# Shaping a nanobody against GTP cyclohydrolase 1

## The target surface

The surface of interest on this bacterial GTP cyclohydrolase 1, from Pseudomonadota, is built from helical segments, nearby loops and the N-terminal tail. It mixes arginines and acidic side chains with tyrosines and small aliphatic groups. Every structure and binding effect described here is predicted by computer, and none is measured at the bench.

Target sequence: MATSTRSRRPTRAQAEDAVRVLLRWIGDDATRPGLRKTPARVVGSLDDWFSGYGVDPYEILGGSFQQVGHYRRLVTLRDIDFESHCEHHMAPMIGRIHLAYLPDRRLAGISKLVRVVEAYTRRLQVQERLTAEIARCINDVLEPRGVAVMVEAQHQCMTTRGVHRANVRMVTTEMLGVFQDDDRFRGEFLAAAGR

Starting nanobody (VHH), 117 residues: QVQLQESGGGLVEAGGSLRLSCLGSGLTYRLSGIGWFRQAPGKEREFVASIELILGTTNYADSVKGRFTISRDNAKNTVYLQMSSLKPEDTAVYYCAGDLNGWWSVWGQGTQVTVSS

A model of the two together, with the target as the first chain:
Amino acid sequence: MATSTRSRRPTRAQAEDAVRVLLRWIGDDATRPGLRKTPARVVGSLDDWFSGYGVDPYEILGGSFQQVGHYRRLVTLRDIDFESHCEHHMAPMIGRIHLAYLPDRRLAGISKLVRVVEAYTRRLQVQERLTAEIARCINDVLEPRGVAVMVEAQHQCMTTRGVHRANVRMVTTEMLGVFQDDDRFRGEFLAAAGR
Amino acid sequence: QVQLQESGGGLVEAGGSLRLSCLGSGLTYRLSGIGWFRQAPGKEREFVASIELILGTTNYADSVKGRFTISRDNAKNTVYLQMSSLKPEDTAVYYCAGDLNGWWSVWGQGTQVTVSS
Repeated sequence: MATSTRSRRPTRAQAEDAVRVLLRWIGDDATRPGLRKTPARVVGSLDDWFSGYGVDPYEILGGSFQQVGHYRRLVTLRDIDFESHCEHHMAPMIGRIHLAYLPDRRLAGISKLVRVVEAYTRRLQVQERLTAEIARCINDVLEPRGVAVMVEAQHQCMTTRGVHRANVRMVTTEMLGVFQDDDRFRGEFLAAAGR
Repeated sequence: QVQLQESGGGLVEAGGSLRLSCLGSGLTYRLSGIGWFRQAPGKEREFVASIELILGTTNYADSVKGRFTISRDNAKNTVYLQMSSLKPEDTAVYYCAGDLNGWWSVWGQGTQVTVSS
């Protein structure tokens, strides 16, 4: 019988002890008053930041649908603020996500689309994978005529560790269906997302 | 539902080669990765190799690095594990598993690989 890796989570006490080890590793004293609550605060923050694990975006989006009648215009959500963390160093990746789809038979509620985005962003991530995962989920569940997703983000490893370029933003896009095949739809999406 | 089925196991001499296949069926587009795991008698199941299905990133256990190669054939919806320079300690039941929503939660039934000395 196969088991999920999540079913073997360490206890909260074990996680807090790991933080104490890291505090000693960086050269500080985990027992000093200013750090006494730090292990619990760090573990609590990880719970918040990584709440997307175990959440199924396909179930979020795949609940009840509104049937589209003759609506044939783009559905666009722009300026969805997000934070995620790069799986390479667990460093913050902060930015905005824009998405659009051209409905065929199914519409999703706005709140469900945002929840799909959050389910993927609240995991350790690679920006290219995040972009593709959101697009693929919308495409598979809503079966639209096309999907477009754009992620633009700053990576803290570039601002604090590496090249020290605070204003550099990485932009990734995923275009499916009409957005891939027809420059008019692609152009309309890019204009809505970036002006 | 997603289903995975392994094939290609068998008996092989030490130093030989074998290719395992993991065929996906059903809602395979929901998977973000495919992994190979193995379990020898009396031991716990251990990770062997994985491939992330969007970016193609591969990972290998240290014990098989340089000897095993994981690859994907999108047209056939199949992931392969090419095993070479096989050793008796590679003897195990090999399982293919699917990464669904960050978890290895979809599993095949396993295929036996036996490496004779």

Numbering runs sequentially along each chain and follows no antibody scheme. Each mutant is built on, and compared with, the reference, meaning the best design so far. At first this is the starting nanobody, which has no reliably predicted placement on the target.

## Side chains across the CDR loops

N101Q, in the binder's CDR3, underperforms in silico. Glutamine keeps the amide of Asn101 but holds it one carbon farther out. Neither design docks convincingly, so no particular contact accounts for the difference.

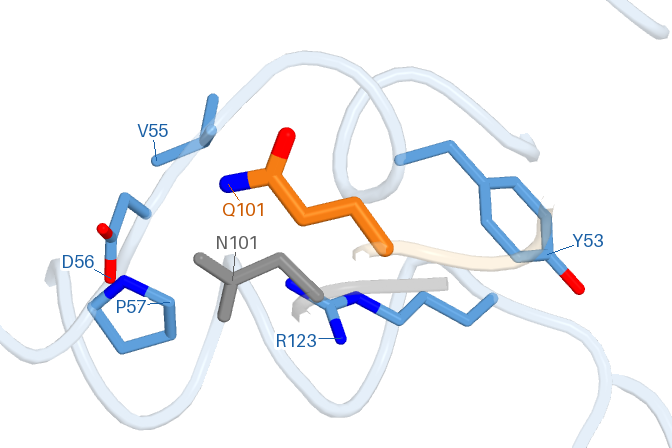
N101Q beside target Val55, Asp56 and Arg123, with the old side chain gray, the new one orange and the target's residues blue. Each close-up shows one of several predicted models, with close polar atoms joined by dashes; a bond that most other predictions lack is treated as absent in the text.

R30M, in CDR1, is computed to be unfavorable. Methionine is long and flexible like arginine, but it is neutral and cannot form a salt bridge. The lost charge may matter, although the pose is too uncertain to show a partner for it.

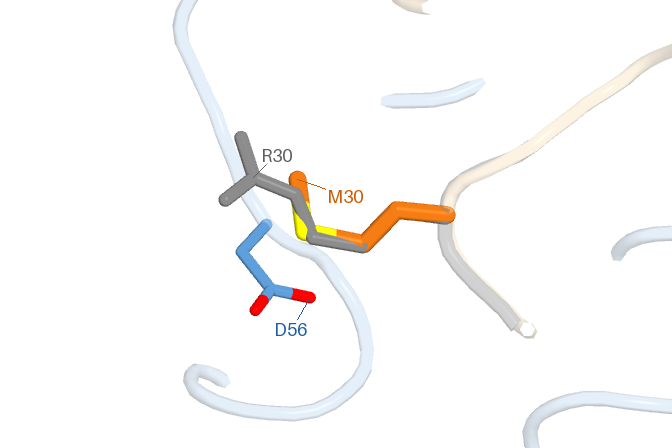
R30M near target Asp56, with the old binder laid onto the new pose.

The CDR2 mutant L55V also underperforms the reference in silico. Valine is shorter than leucine and branches closer to the backbone, giving it less hydrophobic reach. The binder's placement remains unresolved.

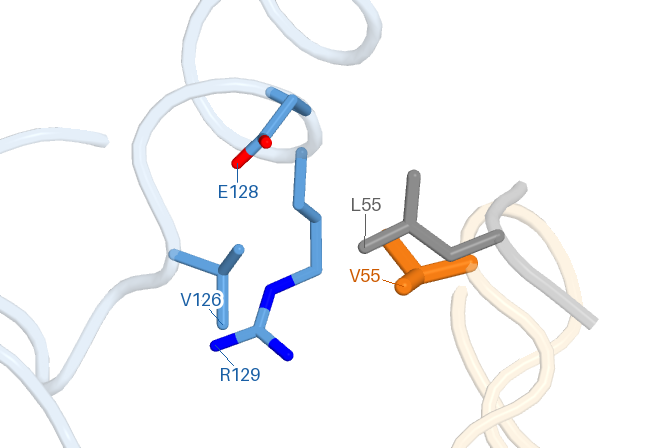
L55V with target Val126, Glu128 and Arg129.

Combining E52Y in CDR2 with G102H in CDR3 is computed to be unfavorable. Rings replace both a carboxylate and a residue with no side chain. No dependable pose emerges, and the two effects cannot be separated.

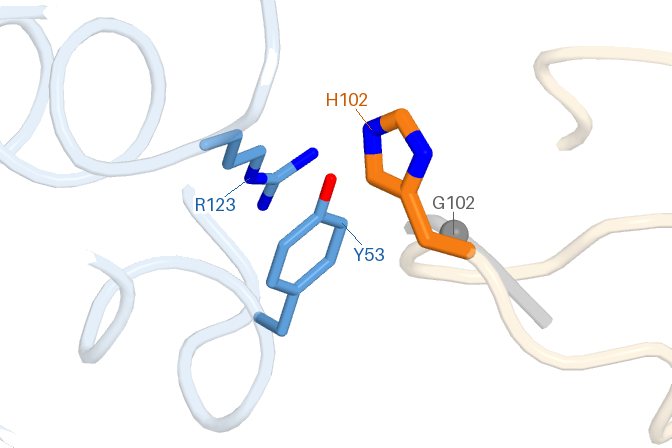
G102H with target Tyr53 and Arg123.

With I54R in CDR2, the nanobody underperforms in silico. A compact hydrophobic side chain becomes a long cation, which is costly to bury without an acidic partner. Whether that cost applies here is unclear, since neither design has trustworthy contacts.

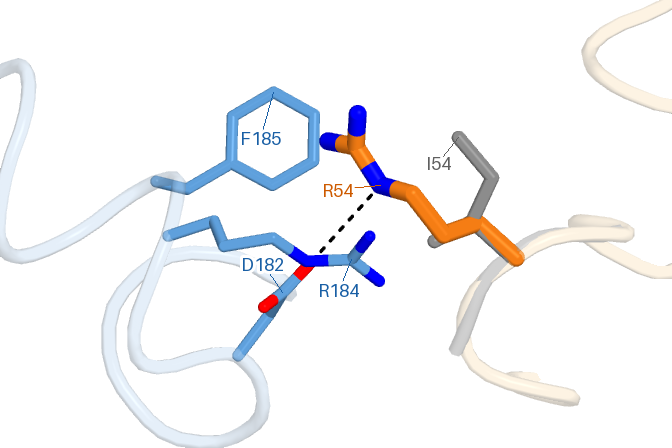
I54R near target Asp182, Arg184 and Phe185, with the old binder laid onto the new pose.

Back in CDR3, N101L is computed to be unfavorable. Leucine is roughly the size of asparagine but has no hydrogen-bonding group. Docking is still uncertain, yet together with the glutamine result this suggests that both length and polarity count at position 101.

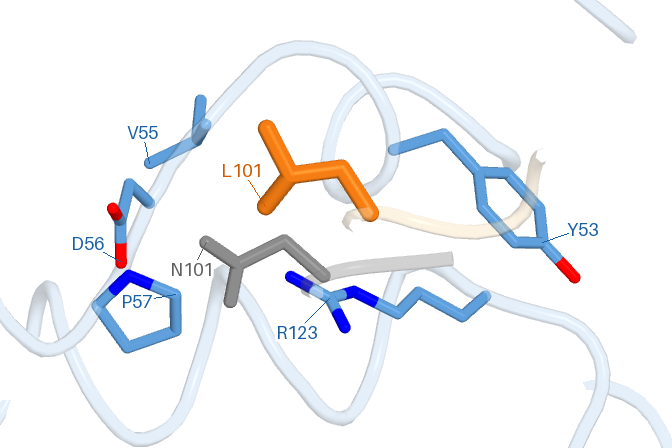
N101L with target Val55, Asp56 and Arg123.

I54Y underperforms in silico as well, again without a settled pose. Tyrosine and arginine are both larger and more polar than isoleucine, so a tentative inference is that binder position 54 prefers a compact aliphatic group.

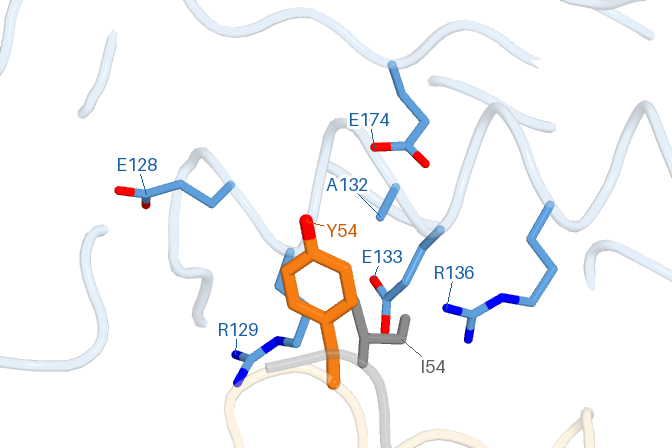
I54Y with target Arg129, Ala132, Glu133 and Arg136.

## An aromatic position in CDR1

Y29F is computed to be about neutral. The mutation removes only a hydroxyl, and the mutant does adopt a definite pose, with the Phe29 ring resting against target Tyr58 and Asp140. The hydroxyl seems to matter little in this background. With no predicted gain, the reference keeps Tyr29.

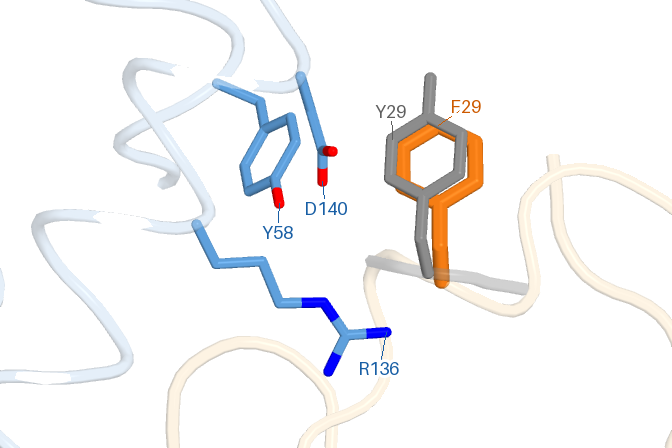
Y29F with target Tyr58, Arg136 and Asp140.

## CDR3 and position 52 of CDR2

The double mutant N101W and G102W underperforms in silico. It places bulky indoles next to the existing Trp103 and Trp104 of CDR3. All this aromatic surface yields no credible docking, and neither mutation can be blamed alone.

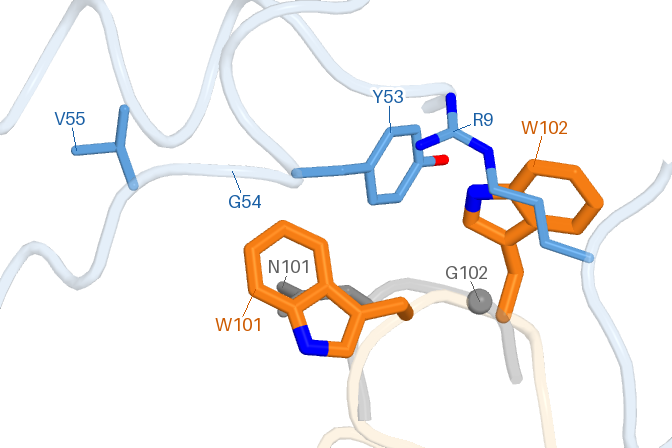
N101W and G102W near target Arg9, Tyr53, Gly54 and Val55, with the old binder laid onto the new pose.

Pairing E52W with W103S is computed to be unfavorable. CDR2 trades a negative charge for a large ring, while CDR3 trades a large ring for a small hydroxyl. The pose stays undetermined, so contacts offer no explanation.

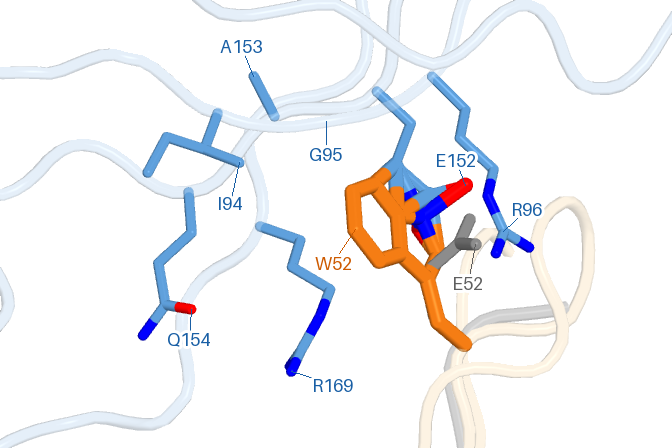
E52W near target Arg96, Glu152, Gln154 and Arg169, with the old binder laid onto the new pose.

E52Q on its own underperforms in silico. This is a cleaner comparison, because glutamine keeps the shape of glutamate and drops its charge. There is still no reliable pose, but every replacement of binder Glu52 so far has removed the acid, which suggests that the charge is useful.

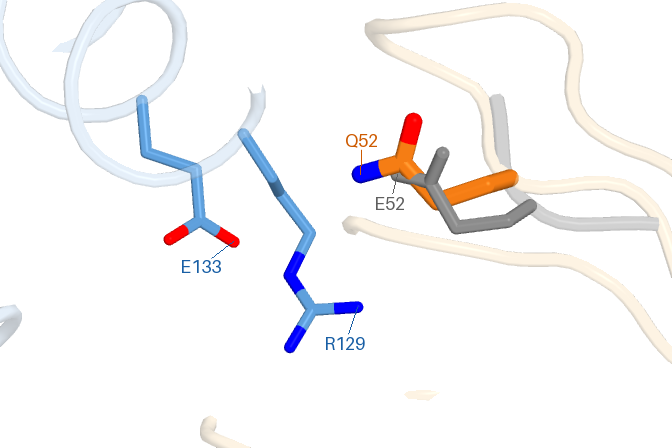
E52Q with target Arg129 and Glu133.

Together, G102R and W103E in CDR3 outperform the reference in silico. Where the old loop had no defined contacts, binder Arg102 now lies against target Tyr53 and Arg123 and hydrogen-bonds to the backbone of Leu124. Binder Glu103 only grazes Ser4 and Arg6 in the target's tail.

Arg102 also sits near the positive charges of target Arg123 and Arg129. Arginines can stack despite their like charge, and the packing and hydrogen bond may offset the repulsion. The credit belongs to the pair of mutations, and both are carried into the new reference.

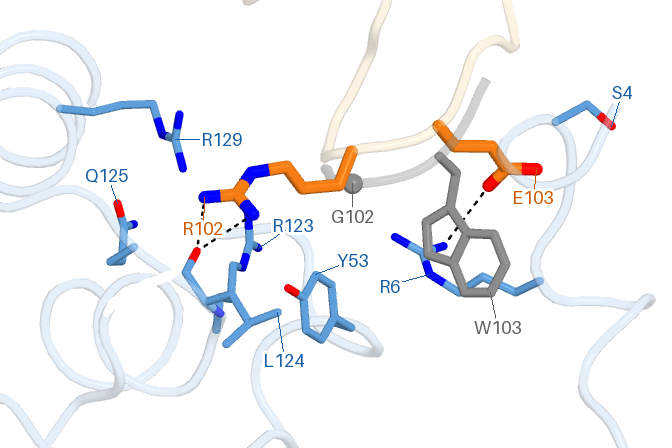
G102R and W103E with target Ser4, Arg6, Tyr53, Arg123, Leu124 and Arg129.

N101S with R102N is computed to be strongly unfavorable. In the reference, binder Asn101 hydrogen-bonds to target Arg123 and the backbone of Val55 and leans on Asp56, while Arg102 reaches the Leu124 backbone. Shortening both side chains leaves the binder without a dependable pose. The replacements are polar but probably too short to maintain this network, though their separate shares are unknown.

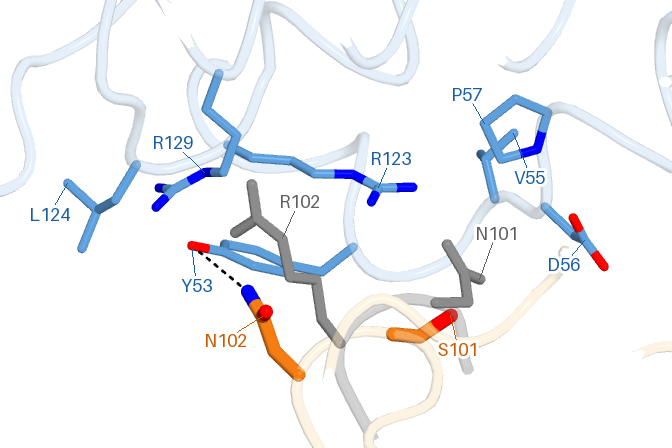
N101S and R102N with target Tyr53, Val55, Asp56, Arg123 and Leu124.

## CDR2 and the arginines of CDR1 and CDR3

L53F, in CDR2, outperforms the reference in silico by a wide margin. Neither leucine nor phenylalanine touches the target consistently at this position, so direct contacts do not explain the gain. The larger ring might support the loop's shape from within the binder, but that is conjecture. Phe53 joins Arg102 and Glu103 in the reference.

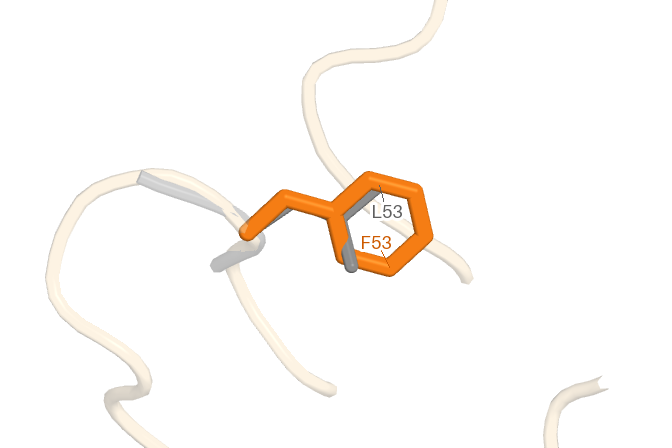
L53F, with no target residue close enough to be drawn.

R30Y is computed to be highly unfavorable. Binder Arg30 in the reference forms a salt bridge with target Asp56 and lies along Tyr58. A tyrosine could in principle pack against that ring, but it cannot supply the positive charge, and the mutant no longer docks reliably.

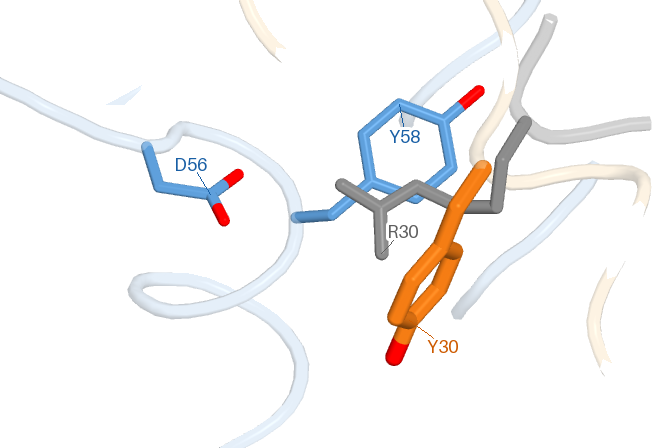
R30Y with target Asp56 and Tyr58.

The single mutant R102I underperforms badly in silico. In the current reference, binder Arg102 contacts target Arg123, hydrogen-bonds to the Leu124 backbone and forms a salt bridge with Glu133. Isoleucine removes any repulsion from target Arg123 and Arg129, but it can make neither polar interaction, and the pose becomes uncertain.

This mutant isolates position 102 and shows that the arginine matters to the prediction. Its reach and hydrogen bonding appear to be worth more than the like charges cost.

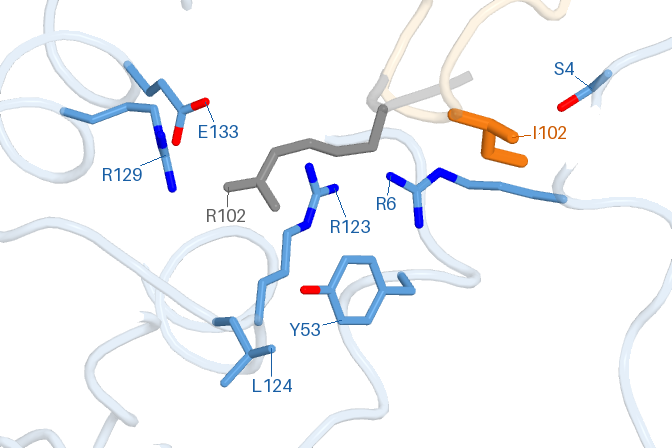
R102I with target Arg123, Leu124, Arg129 and Glu133.

For R30N, the computed effect is strongly unfavorable. Binder Asn30 still touches target Tyr58, but the salt bridge to Asp56 is gone, and the neighboring binder Tyr29 loses its own contact with Tyr58. Methionine, tyrosine and asparagine differ widely, yet all are neutral and all underperform at position 30. The simplest inference is that this site needs a positive charge that can reach Asp56.

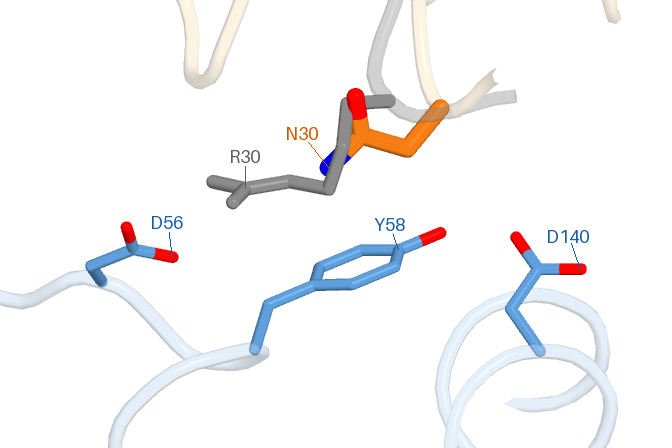
R30N with target Asp56, Tyr58 and Asp140.

## The CDR2 side of the interface

E52D outperforms the reference in silico. Binder Glu52 only brushes target Arg129, whereas Asp52, one carbon shorter, forms a salt bridge with it. Elsewhere, binder Leu55 loses contact with target Val126, and binder Asn101 no longer rests on Asp56.

The better placed carboxylate presumably outweighs those losses. This reading fits the earlier glutamine, tyrosine and tryptophan mutants, all of which lack the charge, although the aromatic ones carry second mutations. Asp52 is kept.

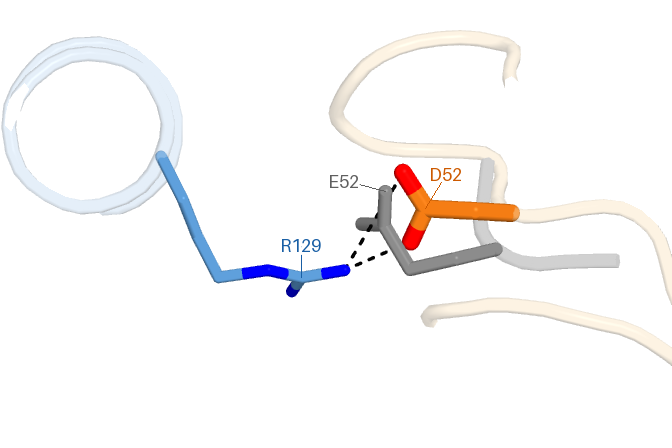
E52D with target Arg129.

## What this target wants from a binder

The best design overall carries E52D, L53F, G102R and W103E. It far outperforms the starting nanobody in silico, and its interface is predicted with moderate confidence.

Final sequence: QVQLQESGGGLVEAGGSLRLSCLGSGLTYRLSGIGWFRQAPGKEREFVASIDFILGTTNYADSVKGRFTISRDNAKNTVYLQMSSLKPEDTAVYYCAGDLNREWSVWGQGTQVTVSS

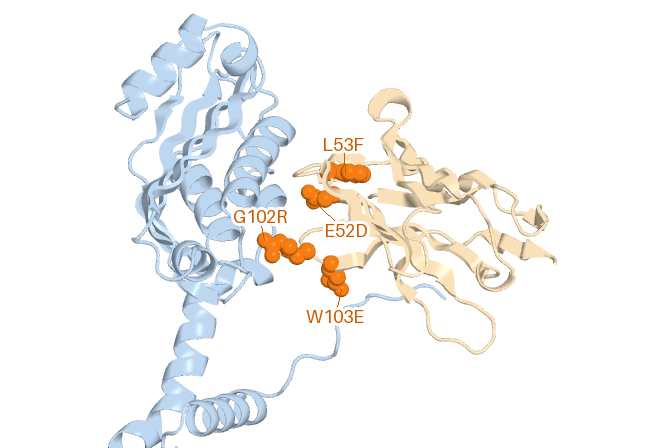
The whole final complex, with the target pale blue, the binder pale orange and the side chains that differ from the start shown as orange spheres.

In CDR1, the predictions favor arginine at position 30, paired with target Asp56 and lying against Tyr58. Beside it, an aromatic ring at position 29 covers target Tyr58 and Asp140, with tyrosine and phenylalanine about equal in the starting background. The backbone at binder Tyr29 and Leu31 hydrogen-bonds to target Arg136.

In CDR2, they favor a short acid at position 52 for target Arg129, with aliphatic side chains nearby. Binder Ile54 fits against the target helix at Arg129, Ala132, Glu133 and Arg136, and Leu55 against Glu128 and Arg129. Phenylalanine is preferred to leucine at position 53, although it makes no steady target contact.

In CDR3, they favor precisely sized hydrogen-bonding groups: Asn101 for target Arg123 and the Val55 backbone, and Arg102 for the Leu124 backbone. Binder Glu103, never tested alone, ends up hydrogen-bonded to target Ser4 and in a salt bridge with Arg6. Binder Trp104 and the framework residues Arg45 and Trp107 also meet the target's tail, but their importance is untested.

The predictions disfavor neutral replacements at binder positions 30 and 52, large polar groups at 54, a shorter side chain at 55, and a longer or nonpolar one at 101. They also argue against removing Arg102 merely because target arginines lie nearby. Overall, they favor well-placed charges and hydrogen bonds, supported by compact hydrophobic packing.